Client: My target is a DUF6894 domain-containing protein from Hyphomicrobiales, with this sequence: MPRFHFNVHDGYSKSDHEGTELPDWKAARTEAIRLAGMLILDEAERIAREPDWHMDVADERGLILFRLDLTIVEAPVTQGWR

The starting binder is an antibody Fv: VH: EVQLVQSGAEVKKPGSSVKVSCKASGGTSINALYSWVRQAPGQGLEWMGGILVTTGRTNYAQKFQGRVTITADESTSTAYMELSSLRSEDTAVYYCARLNVVNFGATIWGQGTLVTVSS VL: NFMLTQPHSVSESPGKTVTISCTRSSGSSESDLVYWYQQRPGSAPTTVIYRDDQRASGVPDRFSGSIDSSSNSASLTISGLKTEDEADYYCQSLHTITLIWVFGGGTKLTVL

Structure prediction before any mutation:
């Protein structure tokens, strides 16, 4: 089974050195989405302050296959509310 | 394959604390859940709590809430369990167990740490 | 809160099939997974079944896990029983969102 590395960037770079064996790239994408949901739930207040959150999923050669990004885009009406 | 190696056996007096370590030898994973499970002599397995390394989230079984503290050090691939206010009924083998939360695969168990609480 | 109930002991002859039940006191959800562990005397537990029905690496295919949602139960089935299968067996529920673990009381399997 191929191995994928699920690297998290939540203001800090957290490298997944061990990785996880999954059947294929499509399985890795599905698990990345589920994992991202769990992590975002745990970190909601921190992400609200520092919204640079993403996950890079790499293969065993280190090639980044896809990236999940969380972006918060504020409407113009809120720009004075800070 | 990841192996979990726990700290050695301890003899403690009632009212003291114990801190057991659990080191993963196969590399660092931020996507690990470490759980602590104890087993009193002749008894079954009892979940104490766990920590998700990625976020530092801890959950404790109600029975141990207030007496147990579980931590992890990503840089050393080591999880810790500290149990305070020890009493004789805390005499048990304490296991760490590790689960990969990406795929919820097979649990990996440490060898166990005997903690004996006696006056 | 819920409990997992296992028979205290089961026994069966070599070559036969045994099934160990694990009954949940309240209904489960799709976020609940069942694990099975084998523990020989003096040893740490080892994983036999993970995620309801998946065999851990190195576990013989005569071990199988199953779920029966209608009865809120999980089962570990061991066919072609061998004397080396004599051990304590624990079921465990894992909730994939809360990451809370619940253990059954354990079952002592005797191979006569």
């Amino acid at each position: 089974m191929p191995r994928f590395h699920f690297n998290v960037h939540d203001g800090y770079s957290k490298s997944d050195h061990e990785g996880t064996e999954l059947p294929d790239w499509k399985a890795a994408r599905t698990e990345a989405i589920r994992l991202a949901g769990m992590l975002i739930l745990d970190e909601a207040e921190r992400i609200a302050r520092e919204p640079d959150w993403h996950m890079d999923v790499a293969d065993e050669r280190g090639l980044i296959l896809f990236r999940l990004d969380l972006t918060i885009v504020e409407a113009p009406v809120t720009q004075g509310w800070r | 394959e990841v192996q979990l190696v726990q700290s050695g056996a301890e003899v403690k007096k009632p009212g003291s604390s114990v801190k057991v370590s659990c080191k993963a030898s196969g590399g660092t994973s931020i996507n690990a859940l470490y759980s602590w499970v104890r087993q009193a002599p002749g008894q079954g397995l009892e979940w104490m709590g766990g920590i998700l390394v990625t976020t530092g989230r801890t959950n404790y079984a109600q029975k141990f809430q207030g007496r147990v503290t579980i931590t992890a050090d990503e840089s050393t691939s080591t999880a810790y369990m500290e149990l305070s206010s020890l009493r004789s009924e805390d005499t048990a083998v304490y296991y760490c167990a590790r689960l990969n939360v990406v795929n919820f695969g097979a649990t990996i168990w440490g060898q166990g740490t005997l903690v004996t609480v006696s006056s | 809160n819920f409990m997992l109930t296992q028979p205290h002991s089961v026994s069966e002859s070599p070559g036969k099939t045994v099934t160990i039940s694990c009954t949940r006191s309240s209904g489960s959800s799709e976020s609940d997974l069942v694990y099975w562990y084998q523990q020989r005397p003096g040893s740490a537990p080892t994983t036999v079944i993970y995620r309801d029905d998946q065999r851990a690496s190195g576990v013989p295919d005569r071990f199988s896990g199953s779920i029966d949602s209608s009865s809120n139960s999980a089962s570990l089935t061991i066919s072609g029983l061998k004397t080396e299968d004599e051990a304590d067996y624990y079921c465990q529920s894992l909730h994939t969102i809360t990451l809370i673990w619940v253990f059954g009381g354990g079952t002592k399997l005797t191979v006569l």

Where does it sit?

Consultant: The site spans strand residues such as Phe6, loop residues including Lys14, Asp16, Glu18 and Thr20, and a helical face from Glu31 to Asp42. Target residues have no prefix; H: and L: mark the antibody's heavy and light chains, each numbered sequentially. All structures and binding outcomes here are computed rather than measured.

Client: H:Asn31, in CDR-H1, hydrogen-bonds to the Phe6 backbone. Is H:Asn31Tyr a good or bad idea for binding?

Consultant: A good idea: predicted affinity rises sharply. Tyrosine keeps that bond and also lies against Phe6, Asp16 and Leu35. Burying the ring probably outweighs contacts lost nearby with Val8 and Glu18. This mutant becomes the working design.

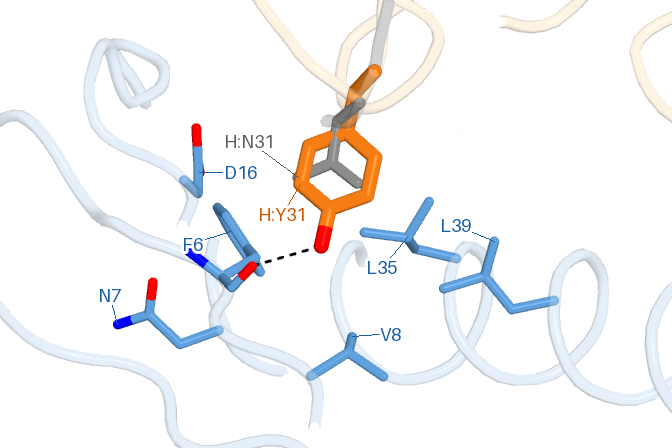
H:Asn31Tyr beside Phe6, Asp16 and Leu35, with the old side chain gray, the new one orange and target residues blue. The close-ups each come from a single predicted structure, whose polar contacts are dashed; some don't hold up in repeat predictions, and the text doesn't count them.

Client: H:Thr28 grazes Glu18, and H:Arg57 in CDR-H2 forms a salt bridge with Asp42. How would H:Thr28Val plus H:Arg57Gln change the interaction?

Consultant: They are predicted to weaken it. Valine still grazes Glu18, while glutamine hardly reaches Asp42. The missing bridge is the likelier cause, though the two mutations aren't separated.

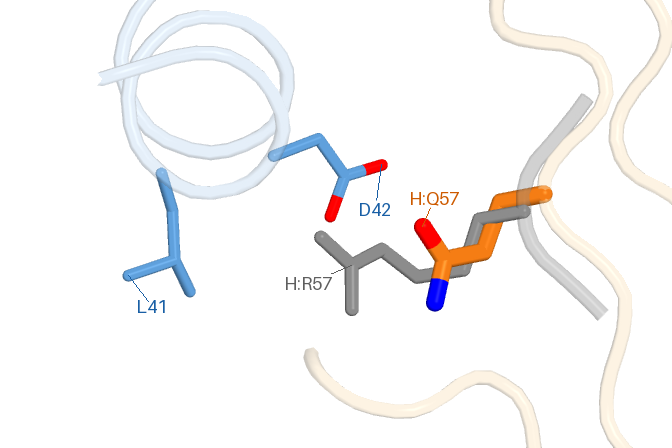
H:Arg57Gln near Leu41 and Asp42.

Client: H:Thr54 touches Leu39 and has a backbone hydrogen bond to Lys14; H:Asn100, in CDR-H3, bonds to Thr20. Would H:Thr54Ile with H:Asn100Tyr compromise the hold?

Consultant: Unlikely; the modelled hold tightens, and both join the working design. Isoleucine rests against Lys14 and Leu39. Tyrosine hydrogen-bonds to Glu18, which loses its salt bridge with H:Arg98, and CDR-H3 gains contacts with Leu22 and Glu31. This mutant alone can't tell us which mutation helps.

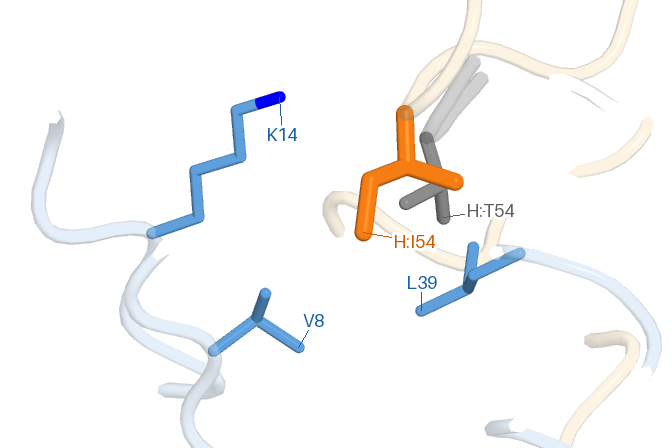
H:Thr54Ile with Val8, Lys14 and Leu39.

Client: H:Thr55 hydrogen-bonds to Asp42 and touches Glu43. Verdict on H:Thr55Arg?

Consultant: Detrimental, by prediction. Arginine gains a salt bridge with Asp10 but comes close to Arg46, while the Asp42 bond goes and H:Ile54 leaves Leu39. Repulsion and lost packing may outweigh the new bridge.

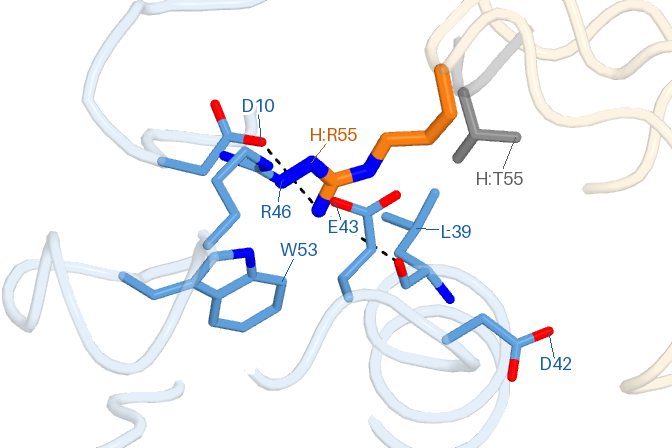
H:Thr55Arg among Asp10, Asp42, Glu43 and Arg46.

Client: H:Ile54 rests on Lys14 and Leu39, and H:Arg57 pairs with Asp42. Is it true that H:Ile54Phe with H:Arg57Gln would leave binding unaffected?

Consultant: No, computed binding drops steeply. Phenylalanine keeps both neighbors and adds Val8; glutamine touches Asp42 without pairing charges. The lost bridge, the bulkier ring or both could be responsible.

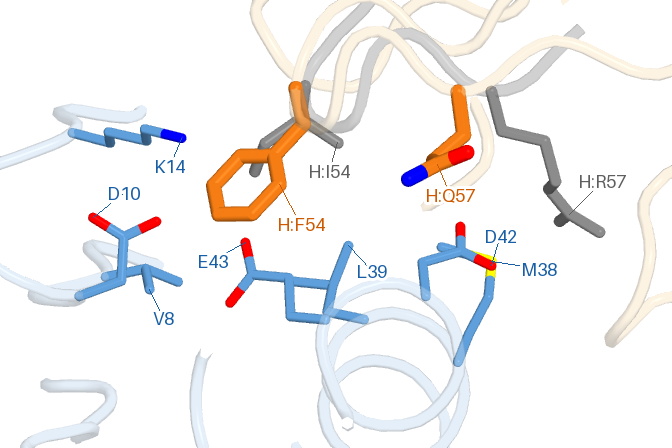
H:Ile54Phe and H:Arg57Gln with Val8, Lys14, Leu39 and Asp42.

Client: Back to H:Thr55, against Asp42 and Glu43. Is H:Thr55Ser a good or bad idea?

Consultant: Neither, really. Predicted binding holds steady. Serine preserves both contacts, including the hydrogen bond, so threonine's methyl seems dispensable. The working design keeps threonine.

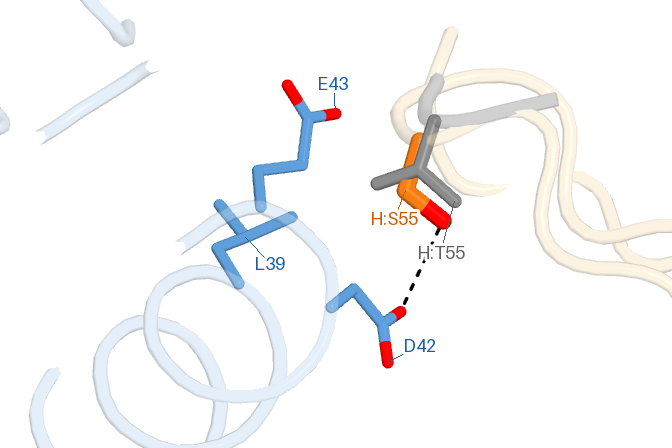
H:Thr55Ser beside Leu39, Asp42 and Glu43.

Client: H:Asn103 touches Leu22, and its backbone bonds to Glu31. How would H:Asn103Ala change the interaction?

Consultant: Little change is expected. Alanine loses Leu22 but retains the backbone bond, suggesting the side-chain amide adds little. It isn't carried forward.

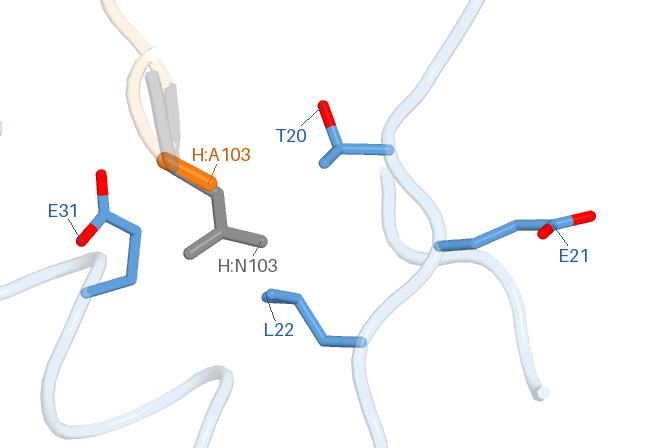
H:Asn103Ala near Leu22 and Glu31.

Client: Would H:Ile54Ser, replacing the side chain against Lys14 and Leu39, compromise the hold?

Consultant: Yes, severely, the prediction says. Serine only skims Lys14, Leu39 and Glu43. It is probably too small and polar to cover the hydrocarbon surface that isoleucine buries.

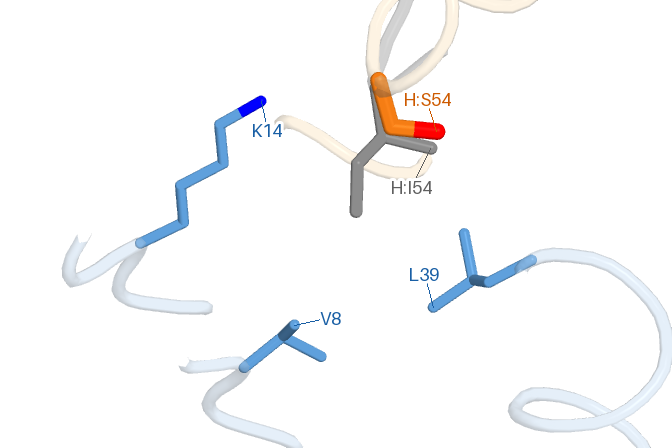
H:Ile54Ser with Val8, Lys14 and Leu39.

Client: H:Thr107, in CDR-H3, has no lasting contact with the target. Verdict on H:Thr107Ile?

Consultant: Predicted to be detrimental. Isoleucine doesn't engage the target either, so direct contacts don't explain it. An effect on loop shape is possible, since H:Tyr100 switches its bond from Glu18 to Asp16 and H:Asn103 leaves Leu22.

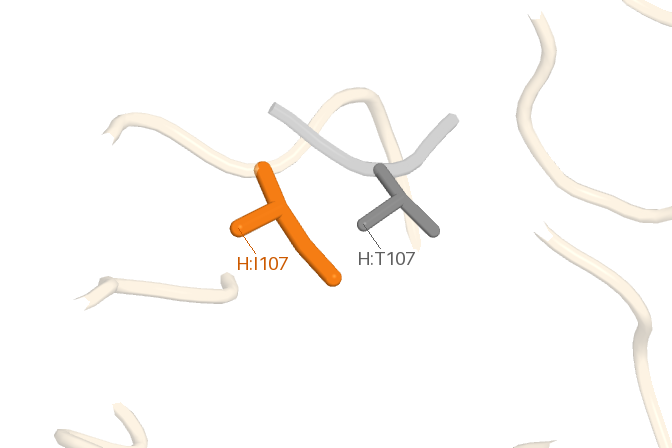
H:Thr107Ile, with no target residue close enough to draw.

Client: H:Tyr100 leans on Glu18 and hydrogen-bonds to it. Is it true that the reversion H:Tyr100Asn would leave binding unaffected?

Consultant: Yes, essentially unaffected in the model. Asparagine regains Thr20 and H:Arg98 regains Glu18, apparently an even trade. That points to H:Thr54Ile as the source of the earlier paired gain. The working design is unchanged.

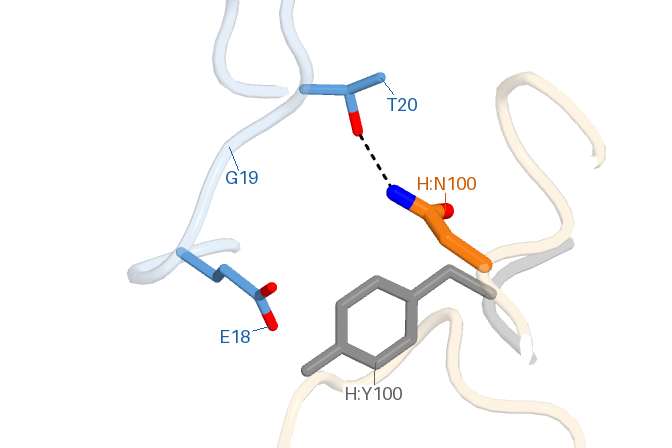
H:Tyr100Asn beside Glu18, Gly19 and Thr20.

Client: H:Arg57 bridges to Asp42, while L:Thr96 in CDR-L3 brushes Arg34 and Met38. H:Arg57Ser with L:Thr96Tyr: good idea or bad?

Consultant: Bad; predicted binding falls a long way. Serine scarcely reaches Asp42, and tyrosine only brushes Arg34. Every mutant lacking H:Arg57 fares worse, which implicates its salt bridge, although each carries a second mutation.

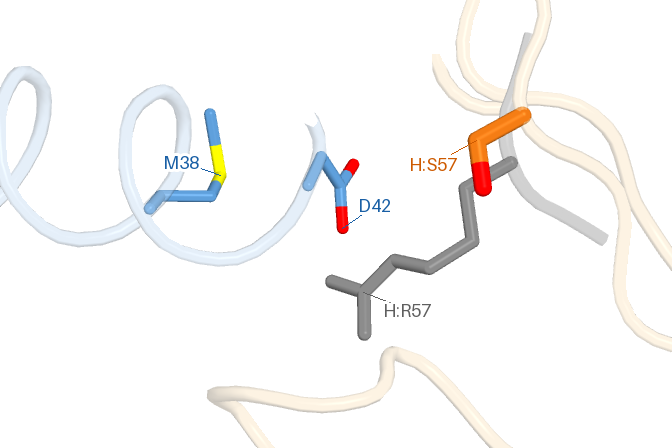
H:Arg57Ser near Met38 and Asp42.

Client: How would H:Asn103Gly change things, given asparagine's Leu22 contact and backbone bond to Glu31?

Consultant: It is expected to weaken the interaction. Glycine keeps the bond and loses Leu22, just as alanine does without penalty. Those contacts can't explain the difference; glycine may make the loop too flexible.

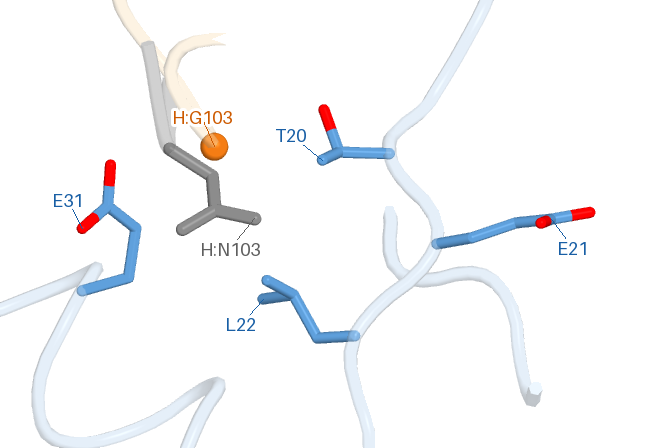
H:Asn103Gly near Leu22 and Glu31.

Client: Would H:Tyr100Arg, replacing the tyrosine bonded to Glu18, compromise the hold?

Consultant: Unlikely; the predicted hold tightens. Arginine forms a salt bridge with Asp16, lies along Glu18, and hydrogen-bonds to Thr20 and the Gly19 backbone. The bridge from H:Arg98 to Glu18 also returns. A long, positive side chain seems well suited to this acidic loop, and it enters the working design.

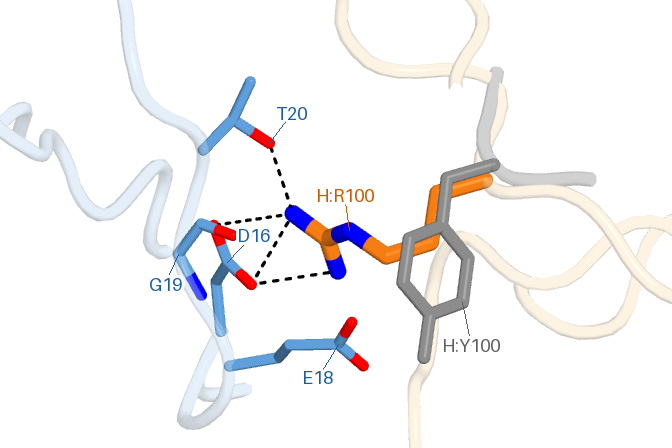
H:Tyr100Arg with Asp16, Glu18, Gly19 and Thr20.

Client: H:Arg100 now holds that network, and H:Val102 nestles against Phe6, Thr20 and Leu35. Verdict on H:Arg100Ala with H:Val102Leu?

Consultant: Strongly detrimental, as computed. Alanine makes no stable contact, and leucine trades Leu35 for Glu31. Losing arginine's network probably hurts, but leucine may share the blame.

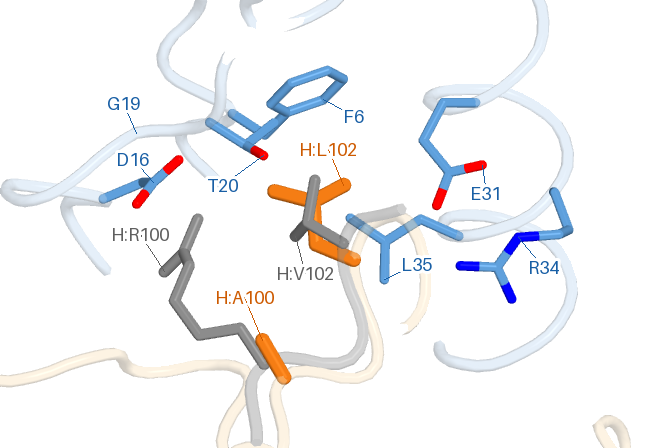
H:Arg100Ala and H:Val102Leu with Phe6, Asp16, Thr20, Glu31 and Leu35.

Client: H:Ser29 just grazes Glu18. Is it true that H:Ser29Glu would leave binding unaffected?

Consultant: Yes, predicted binding is about the same. Glutamate sits near the like charges of Asp16 and Glu18, but perhaps water screens the repulsion at this margin of the interface. Serine stays.

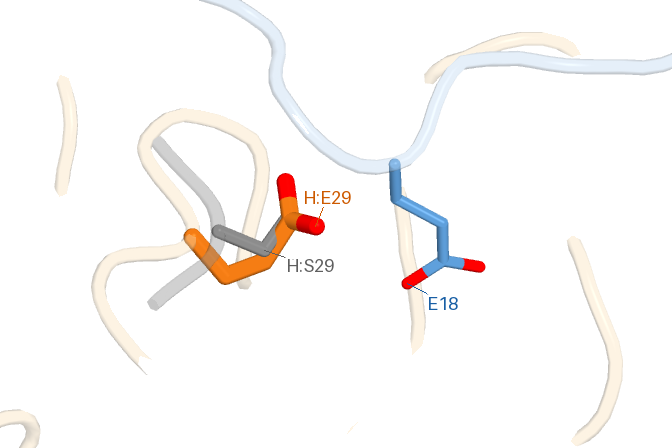
H:Ser29Glu near Glu18.

Client: H:Val102 meets Phe6, Thr20 and Leu35. Is H:Val102Ile a good or bad idea?

Consultant: A bad idea; modelled binding drops. Isoleucine keeps those neighbors and adds Glu31, so lost contacts aren't the explanation. The extra carbon may crowd a space that valine already fills.

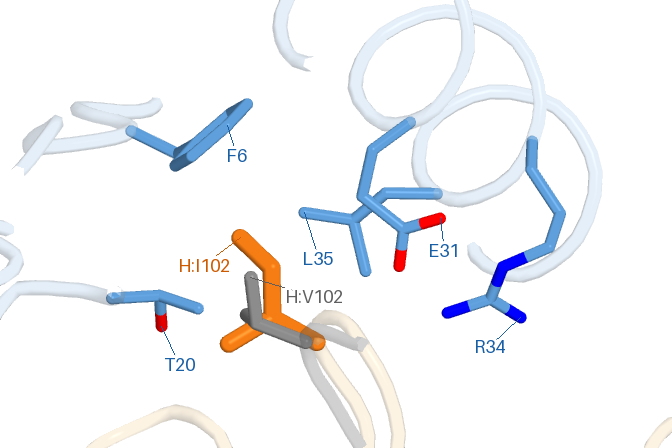
H:Val102Ile among Phe6, Thr20, Glu31 and Leu35.

Client: H:Thr55 still bonds to Asp42 and touches Glu43. How would H:Thr55Tyr change the interaction?

Consultant: Its predicted strength hardly changes. Tyrosine hydrogen-bonds to Asp10 and Trp53 and lies against Lys14, Leu39 and Glu43. These gains may merely offset losing Asp42 and the contact between H:Leu52 and Met38. Threonine stays.

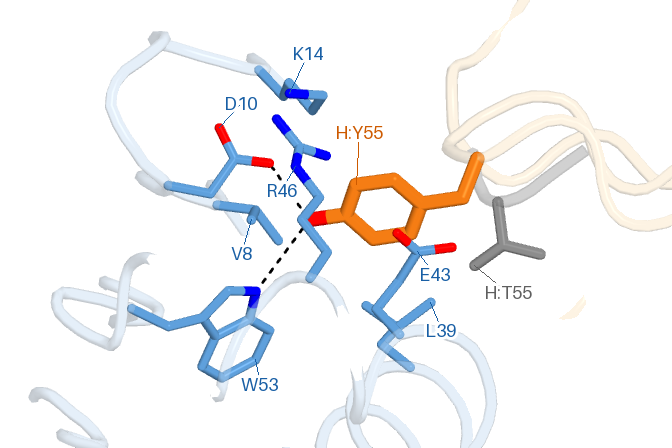
H:Thr55Tyr with Asp10, Lys14, Leu39, Glu43 and Trp53.

Client: Which design comes out best overall?

Consultant: The one carrying H:Asn31Tyr, H:Thr54Ile and H:Asn100Arg, the last reached by way of tyrosine. It is predicted to bind far better than the start, with a confidently modelled interface. Its sequence is: VH: EVQLVQSGAEVKKPGSSVKVSCKASGGTSIYALYSWVRQAPGQGLEWMGGILVITGRTNYAQKFQGRVTITADESTSTAYMELSSLRSEDTAVYYCARLRVVNFGATIWGQGTLVTVSS VL: NFMLTQPHSVSESPGKTVTISCTRSSGSSESDLVYWYQQRPGSAPTTVIYRDDQRASGVPDRFSGSIDSSSNSASLTISGLKTEDEADYYCQSLHTITLIWVFGGGTKLTVL

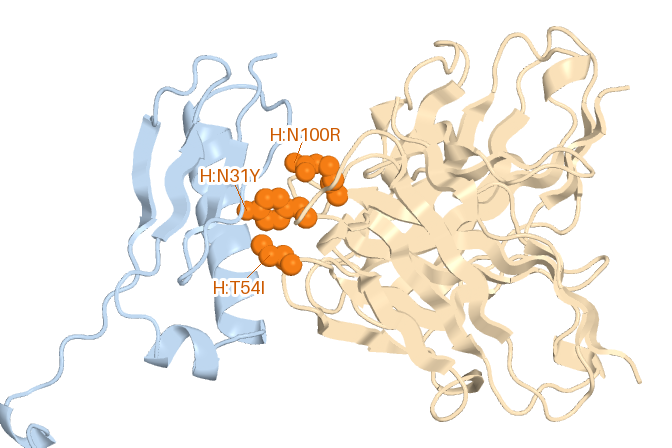
The final complex, with the target pale blue, the binder pale orange and side chains that differ from the start as orange spheres.

Client: So what does this target want from a binder?

Consultant: The predictions favor heavy-chain loops that combine fitted hydrophobic packing with positive charges facing acidic residues. For packing, that means tyrosine at H:31 against Phe6 and Leu35, isoleucine at H:54 on Leu39, and a compact valine at H:102. For charge, it means arginine at H:100 for Asp16, supported by H:Arg98 at Glu18 and probably H:Arg57 at Asp42. H:Leu52, H:Val101 and H:Phe104 cover Met38 and Arg34, though no mutant tests them.

There is latitude for glutamate at H:29, serine or tyrosine at H:55, and alanine at H:103. The predictions argue against a small polar residue at H:54, arginine at H:55 near Arg46, extra bulk at H:102, glycine at H:103 and isoleucine at H:107. Added contacts alone don't ensure better predicted binding; the side chain's size and charge also have to suit its surroundings.